The target is HNS binding protein, possibly just one domain of it. The site considered here is mostly helical, with hydrophobic side chains among charged ones, and the binder is a nanobody with three variable loops, CDR1 to CDR3.

Target sequence: MAKTLKCDVNFGLTIVVNSESEKGLEAARDLARVALKHNPDEAKGEQKFLLEAFASERTTEQLLELIIRKGVRELVREELERELNNDETSTTVGNIKVTFEAREESVPADPDAYLQREV

Starting nanobody: ELQLVESGGGLVQAGGSLTVSCAASGRTDDIFFMGWSRQAPGKERELVAVINLLDDAKYADTVKGRFTISRDNAKNTLYLQMNSLKPEDTAMYYCAASDVRVFLFKYWGQGTQVTVSG

Residues are numbered sequentially along each chain, without an antibody numbering scheme. Every structure and effect below is a model's prediction, plausible but untested by experiment. The starting nanobody, which the model cannot place reliably on the target, is the first working design.

## Round 1: Positions 53 and 54

What does Leu53Val/Leu54Phe do in CDR2? Predicted binding stays about the same, so neither mutation is kept. The model does place this variant: binder Phe54 rests on target Ala35, Glu42, Ala43 and Leu51, while Val53 grazes target Gln47. These contacts bring no clear advantage.

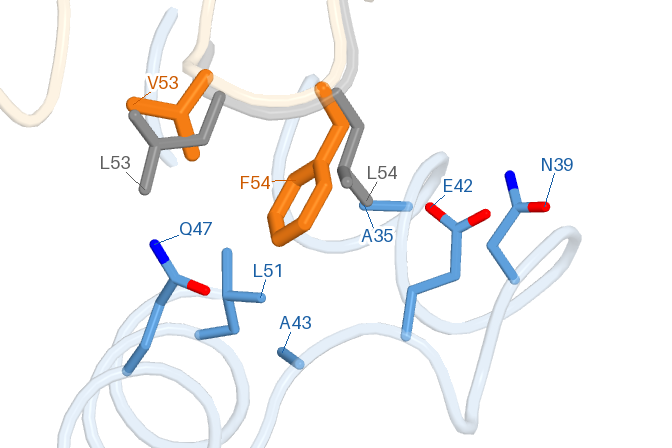
Leu53Val/Leu54Phe near target Ala35, Glu42, Gln47 and Leu51, with old side chains gray, new ones orange and target residues blue. Dashes in these pictures mark polar contacts in a single prediction; only those that persist from model to model count as bonds in the text.

## Round 2: Positions 31, 50 and 101

How does Ile31Arg/Val50Tyr/Arg101Tyr fare, with a mutation in each loop? It is predicted to weaken binding and is dropped. A positive charge moves from CDR3 to CDR1 and two large rings appear, but with neither design reliably placed, contacts cannot explain the result.

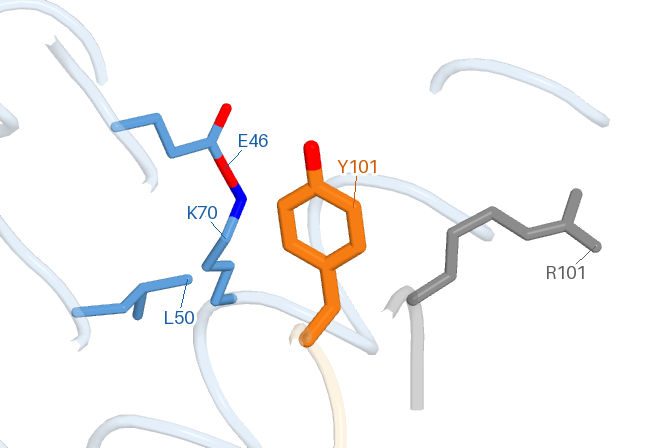
Arg101Tyr near target Glu46, Leu50 and Lys70, with the old binder overlaid on the new pose.

## Round 3: Positions 56, 58 and 104

What follows from Asp56Arg/Lys58Tyr/Leu104His? By the model, this variant is less likely to bind, so the starting sequence stays. The mutations rearrange charge in CDR2 and make CDR3 more polar. The binding position remains uncertain, leaving the cause open.

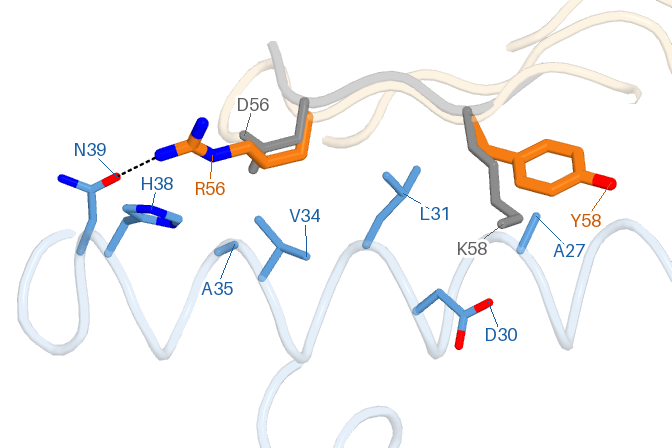
Asp56Arg/Lys58Tyr near target Asp30, Leu31 and Val34.

## Round 4: Position 100

Does Val100Leu, a small extension in CDR3, matter? It leaves predicted binding essentially level and is not adopted. Where the valine had no dependable placement, Leu100 lies against target Leu50, and its backbone hydrogen-bonds to target Lys70.

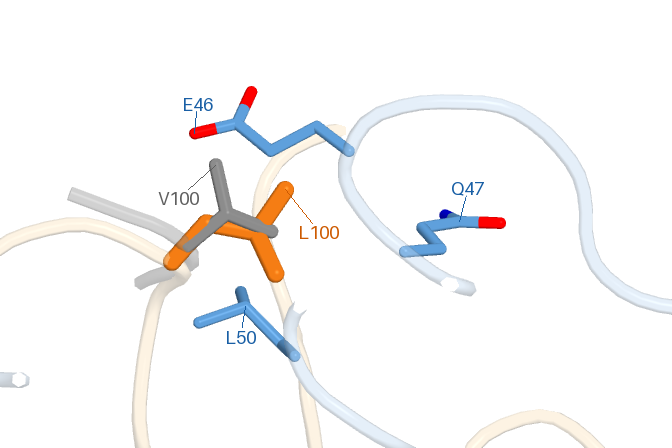
Val100Leu beside target Glu46, Gln47 and Leu50.

## Round 5: Position 54

What about Leu54Asn in CDR2? The model sees little difference in binding, and leucine stays. Trading a hydrophobic side chain for a polar amide leaves the nanobody's position unresolved, with no contacts to compare.

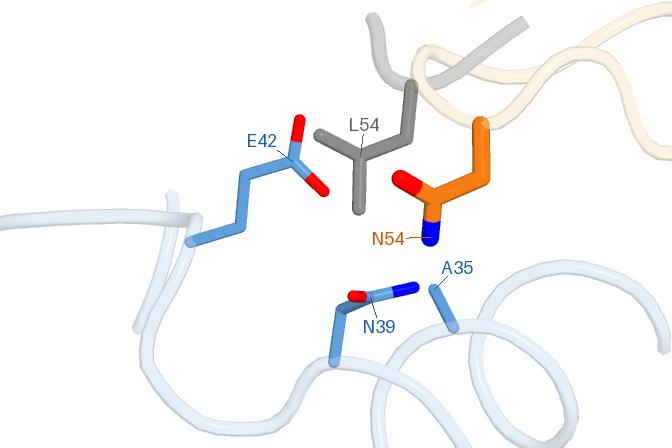
Leu54Asn near target Ala35, Asn39 and Glu42.

## Round 6: Position 103

How does the design respond to Phe103Pro in CDR3? The mutation is predicted to boost binding greatly, and it enters the working design. The previously unplaced nanobody now docks with Pro103 against target Leu50, Phe54 and Ile67. Proline is compact, nonpolar and restricts the backbone, so it may fit this hydrophobic patch more easily than phenylalanine while steadying the loop.

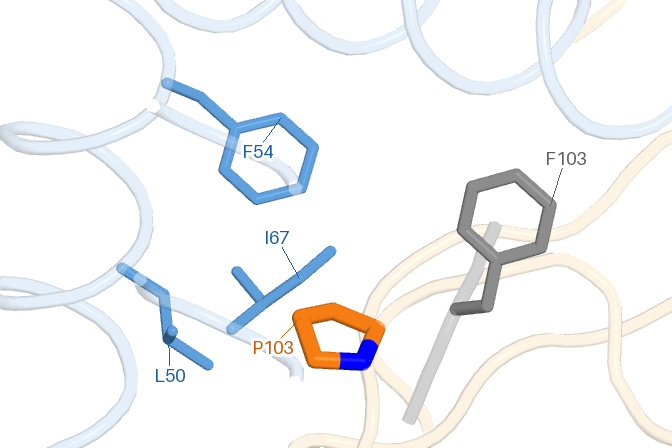
Phe103Pro at target Leu50, Phe54 and Ile67, with the old binder overlaid on the new pose.

## Round 7: Positions 32, 56 and 100

What does Phe32Trp/Asp56Leu/Val100Leu do across the three loops? It is predicted to diminish binding and is set aside. In CDR1, Phe32 covered target Leu50, Leu51 and Phe54; tryptophan keeps Leu51 but shifts toward target Leu31, Ala32, Ala35 and Gln47. Leu100 occupies the vacated patch, losing the backbone hydrogen bond to target Lys70, while Leu56 keeps target Val34 but loses Leu31. The interface seems to rearrange, and no single mutation can be blamed.

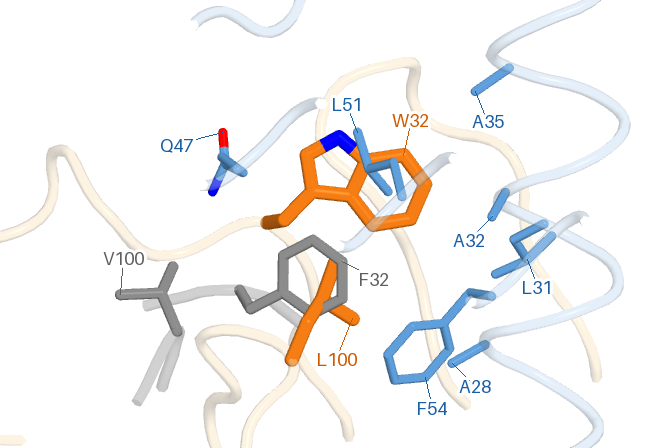
Phe32Trp/Val100Leu among target Leu31, Ala35, Gln47, Leu51 and Phe54.

## Round 8: Position 32

What happens with Phe32Trp alone? Binding is predicted to weaken sharply, so phenylalanine stays. Tryptophan retains target Leu50 and Leu51 but exchanges Phe54 for Gln47. Binder Asn52 also loses its hydrogen bond to the backbone of target Leu31, and binder Asp56 leaves target Val34. In these surroundings, the larger ring may displace neighboring CDR2.

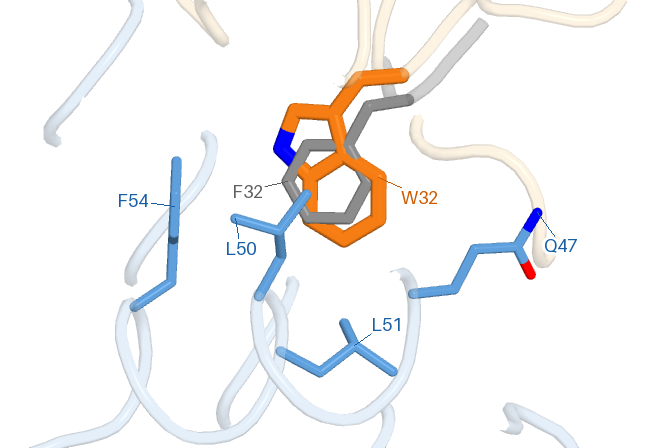
Phe32Trp beside target Gln47, Leu50, Leu51 and Phe54.

## Round 9: Positions 100 and 102

How does Val100Leu/Val102Phe fare in CDR3? The pair is predicted to strengthen binding, and both carry forward. Val102 only brushed target Ile68 and Gly71, whereas phenylalanine sits against both and reaches Val72. Leu100 keeps the valine's contacts and adds target Gln47, and binder Arg101 gains target Gly71 and Leu75. Fuller coverage of this nonpolar helix face is a plausible reason, though the two contributions are not separated here.

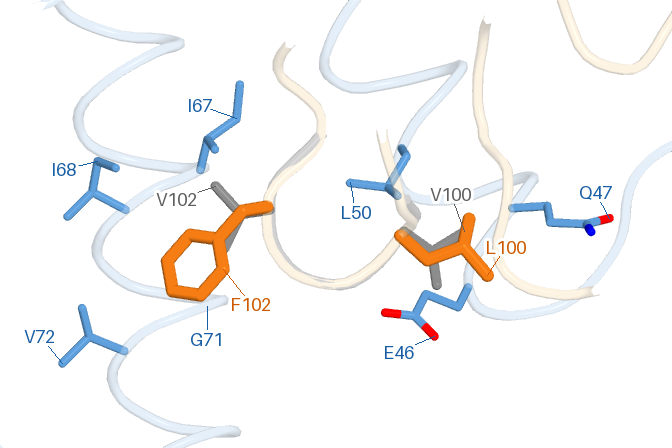
Val100Leu/Val102Phe with target Gln47, Leu50, Ile68, Gly71 and Val72.

## Round 10: Positions 53, 102 and 105

What comes of Leu53Phe/Phe102Tyr/Phe105Ser? The model finds it far less likely to bind, and it is discarded. In CDR2, Phe53 extends from target Gln47 to Ala43 and Leu51. In CDR3, however, Tyr102 trades target Gly71 and Val72 for Ile67, and Ser105 loses the old ring's contact with target Gly24. Binder Phe33 also leaves target Phe54. Added polarity and lost bulk in CDR3 may outweigh the broader CDR2 contact.

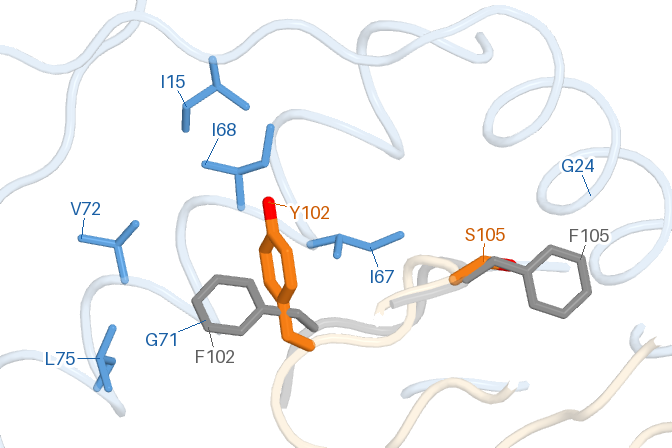
Phe102Tyr/Phe105Ser with target Gly24, Ile67, Ile68, Gly71 and Val72.

## Round 11: Position 100

Does Leu100Ile, a change of shape at equal size, make a difference? It is predicted to diminish binding, so leucine remains. Isoleucine keeps target Glu46, Leu50 and the hydrogen bond to Lys70, but loses Gln47. Binder Arg101 slips off target Gly71, and Phe102 exchanges target Val72 for Ile67. Branching next to the backbone may shift this stretch of CDR3.

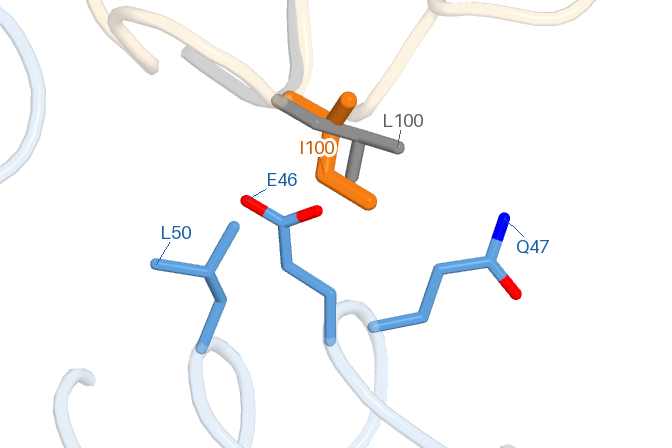
Leu100Ile beside target Glu46, Gln47 and Leu50.

## Round 12: Positions 53, 56 and 104

What is the effect of Leu53Phe/Asp56Leu/Leu104Ile? The model predicts a boost in binding, and all three join the working design. Phe53 adds target Ala43 and Leu51 to its Gln47 contact, and residue 56 moves from target Leu31 and Val34 to Val34 and Ala35. Ile104 only skims target Leu25 and Leu64, where leucine sat closely.

Elsewhere, the backbones of binder Leu47 and Phe105 gain hydrogen bonds to target Glu20 and Ser21, respectively, while binder Arg45 loses its salt bridge to Glu20. A more hydrophobic CDR2 may suit the mostly nonpolar surface it faces, but the credit belongs to the set.

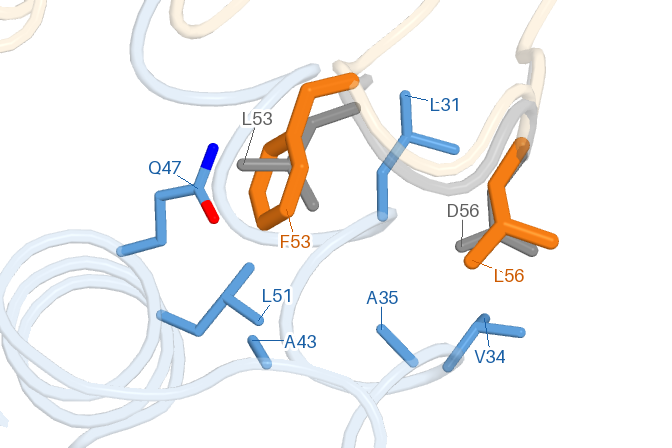
Leu53Phe/Asp56Leu near target Val34, Ala35, Ala43, Gln47 and Leu51.

## Round 13: Position 103

What does Pro103Phe do in the present design? It is predicted to weaken binding, and proline is retained. Both side chains meet target Leu50, Phe54 and Ile67, but with phenylalanine, binder Phe32, Phe33 and Leu100 lose target Leu51, Phe54 and Leu50, respectively. The bulky ring probably crowds its neighbors off the shared patch.

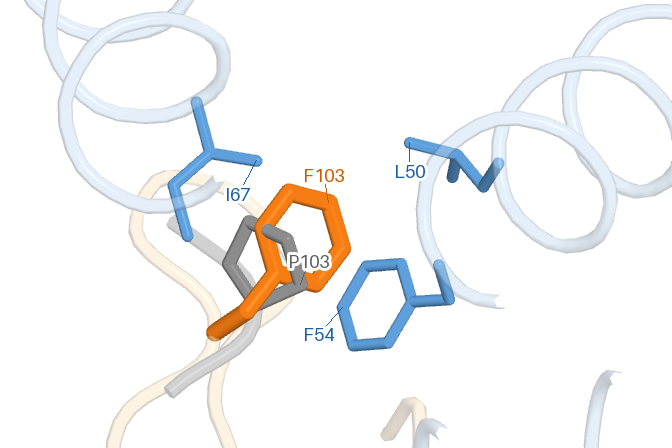
Pro103Phe at target Leu50, Phe54 and Ile67.

## Round 14: Positions 53, 101 and 104

How does Phe53Tyr/Arg101Tyr/Ile104Met fare? Predicted binding diminishes greatly, and none is kept. Tyr53 loses target Ala43 and Leu51. Arg101 had a salt bridge to target Glu78, a backbone hydrogen bond to Lys70 and contact with Gly71 and Leu75; tyrosine meets only target Glu74. Met104 fits more closely than isoleucine, reaching target Val17, Ser21, Leu64 and Ile67, but apparently cannot offset the losses.

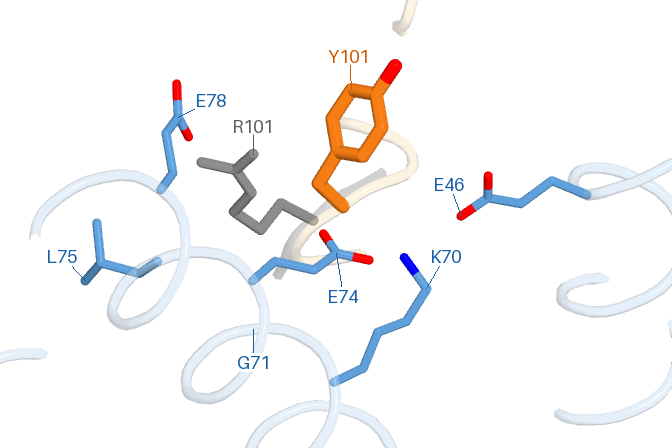
Arg101Tyr near target Lys70, Gly71, Glu74, Leu75 and Glu78.

## Round 15: Positions 51 and 105

What about Ile51Tyr/Phe105Ser? By the model, the variant is much less likely to bind, so the working design stands. Either side chain at CDR2 position 51 merely grazes target Leu31. Ser105 loses the ring's contacts with target Ser21 and Gly24, along with the backbone hydrogen bond to Ser21, and binder Phe33 leaves target Gly24 and Phe54. Removing the ring is the likelier cause, though it is not tested alone.

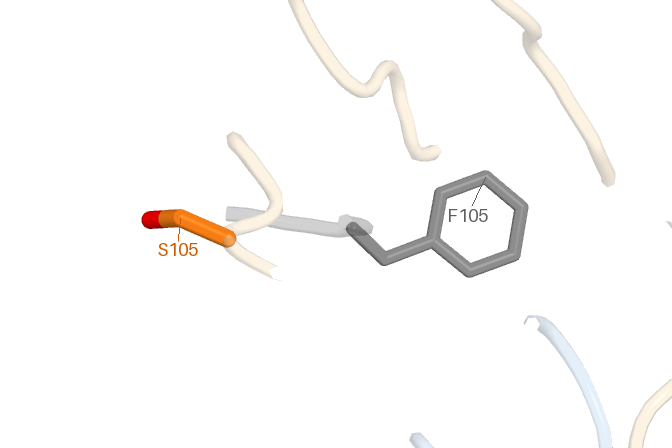
Phe105Ser with the old binder overlaid on the new pose and no target residue near enough to draw.

## Round 16: Positions 32, 33 and 103

What results from Phe32Trp/Phe33Leu/Pro103Ala? Predicted binding is roughly unchanged, and the set is not adopted. Trp32 preserves the phenylalanine's contacts with target Leu50, Leu51 and Phe54. Leu33 keeps only target Ala28, and Ala103 holds target Leu50 and Phe54 but loses Ile67. The smaller neighbors may make room for the tryptophan that was costly in round 8, although the working design has also changed since then.

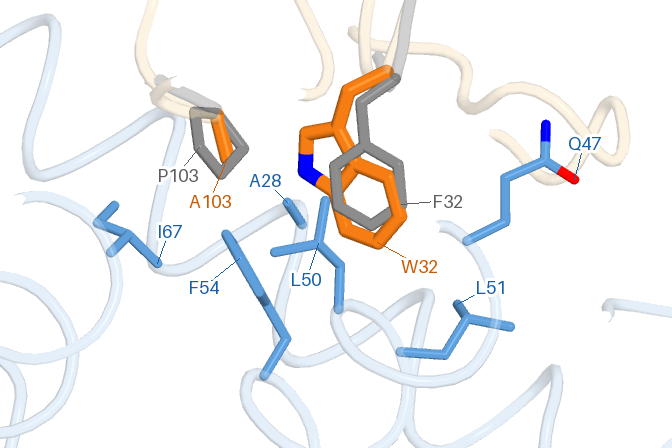
Phe32Trp/Pro103Ala among target Leu50, Leu51, Phe54 and Ile67.

## Round 17: Position 33

What does Phe33Leu do by itself in CDR1? The variant is about as likely to bind, by the model, and phenylalanine stays. Leucine keeps target Ala28 while giving up Gly24 and Phe54, and binder Phe32 loses target Leu51. The contacts do not explain why these losses cost so little.

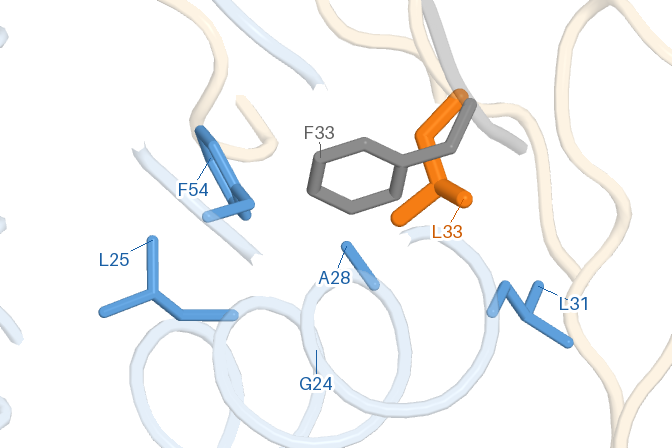
Phe33Leu near target Gly24, Ala28 and Phe54.

## Round 18: Position 57

Does Ala57Thr in CDR2 matter? The model predicts no appreciable change in binding, so alanine remains. Both side chains only brush target Leu31, suggesting that the added hydroxyl and methyl have little to engage.

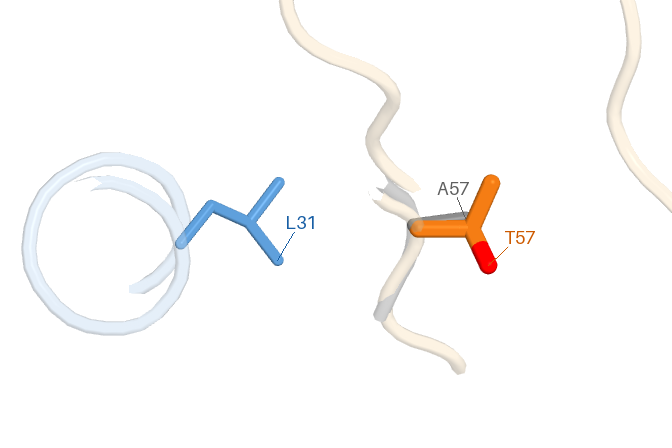
Ala57Thr beside target Leu31.

## What the target wants

The best design overall is the one from round 12, carrying Leu53Phe/Asp56Leu/Val100Leu/Val102Phe/Phe103Pro/Leu104Ile. By the model, it is far more likely to bind than the start, and its interface is confidently placed.

Final nanobody: ELQLVESGGGLVQAGGSLTVSCAASGRTDDIFFMGWSRQAPGKERELVAVINFLDLAKYADTVKGRFTISRDNAKNTLYLQMNSLKPEDTAMYYCAASDLRFPIFKYWGQGTQVTVSG

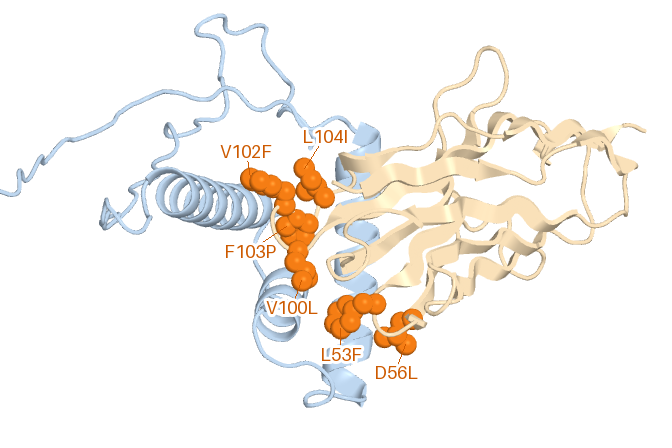
The final complex, with the target pale blue, the binder pale orange and side chains that differ from the start as orange spheres.

The predictions favor a close hydrophobic fit around target Leu50, Leu51, Phe54 and Ile67. The binder supplies it with Phe32, Leu100 and a compact residue at 103, where proline has the clearest support. Beside them, binder Phe102 covers target Ile68, Gly71 and Val72, Arg101 pairs its charge with target Glu78, and Phe105 lays a ring over target Ser21 and Gly24.

In CDR2, the predictions favor hydrophobic Phe53 and Leu56, introduced together with Ile104. Polar contacts complete the modelled interface: binder Lys58 pairs with target Asp30, and framework Ser37 and Leu47 hydrogen-bond to target Glu20. The binder tolerates leucine at 33 and threonine at 57.

The predictions argue against phenylalanine at binder position 103, isoleucine at 100, and tryptophan at 32 while its neighbors remain unchanged. Serine at 105 and tyrosine at 53, 101 or 102 also look best avoided, though each appears only alongside other mutations.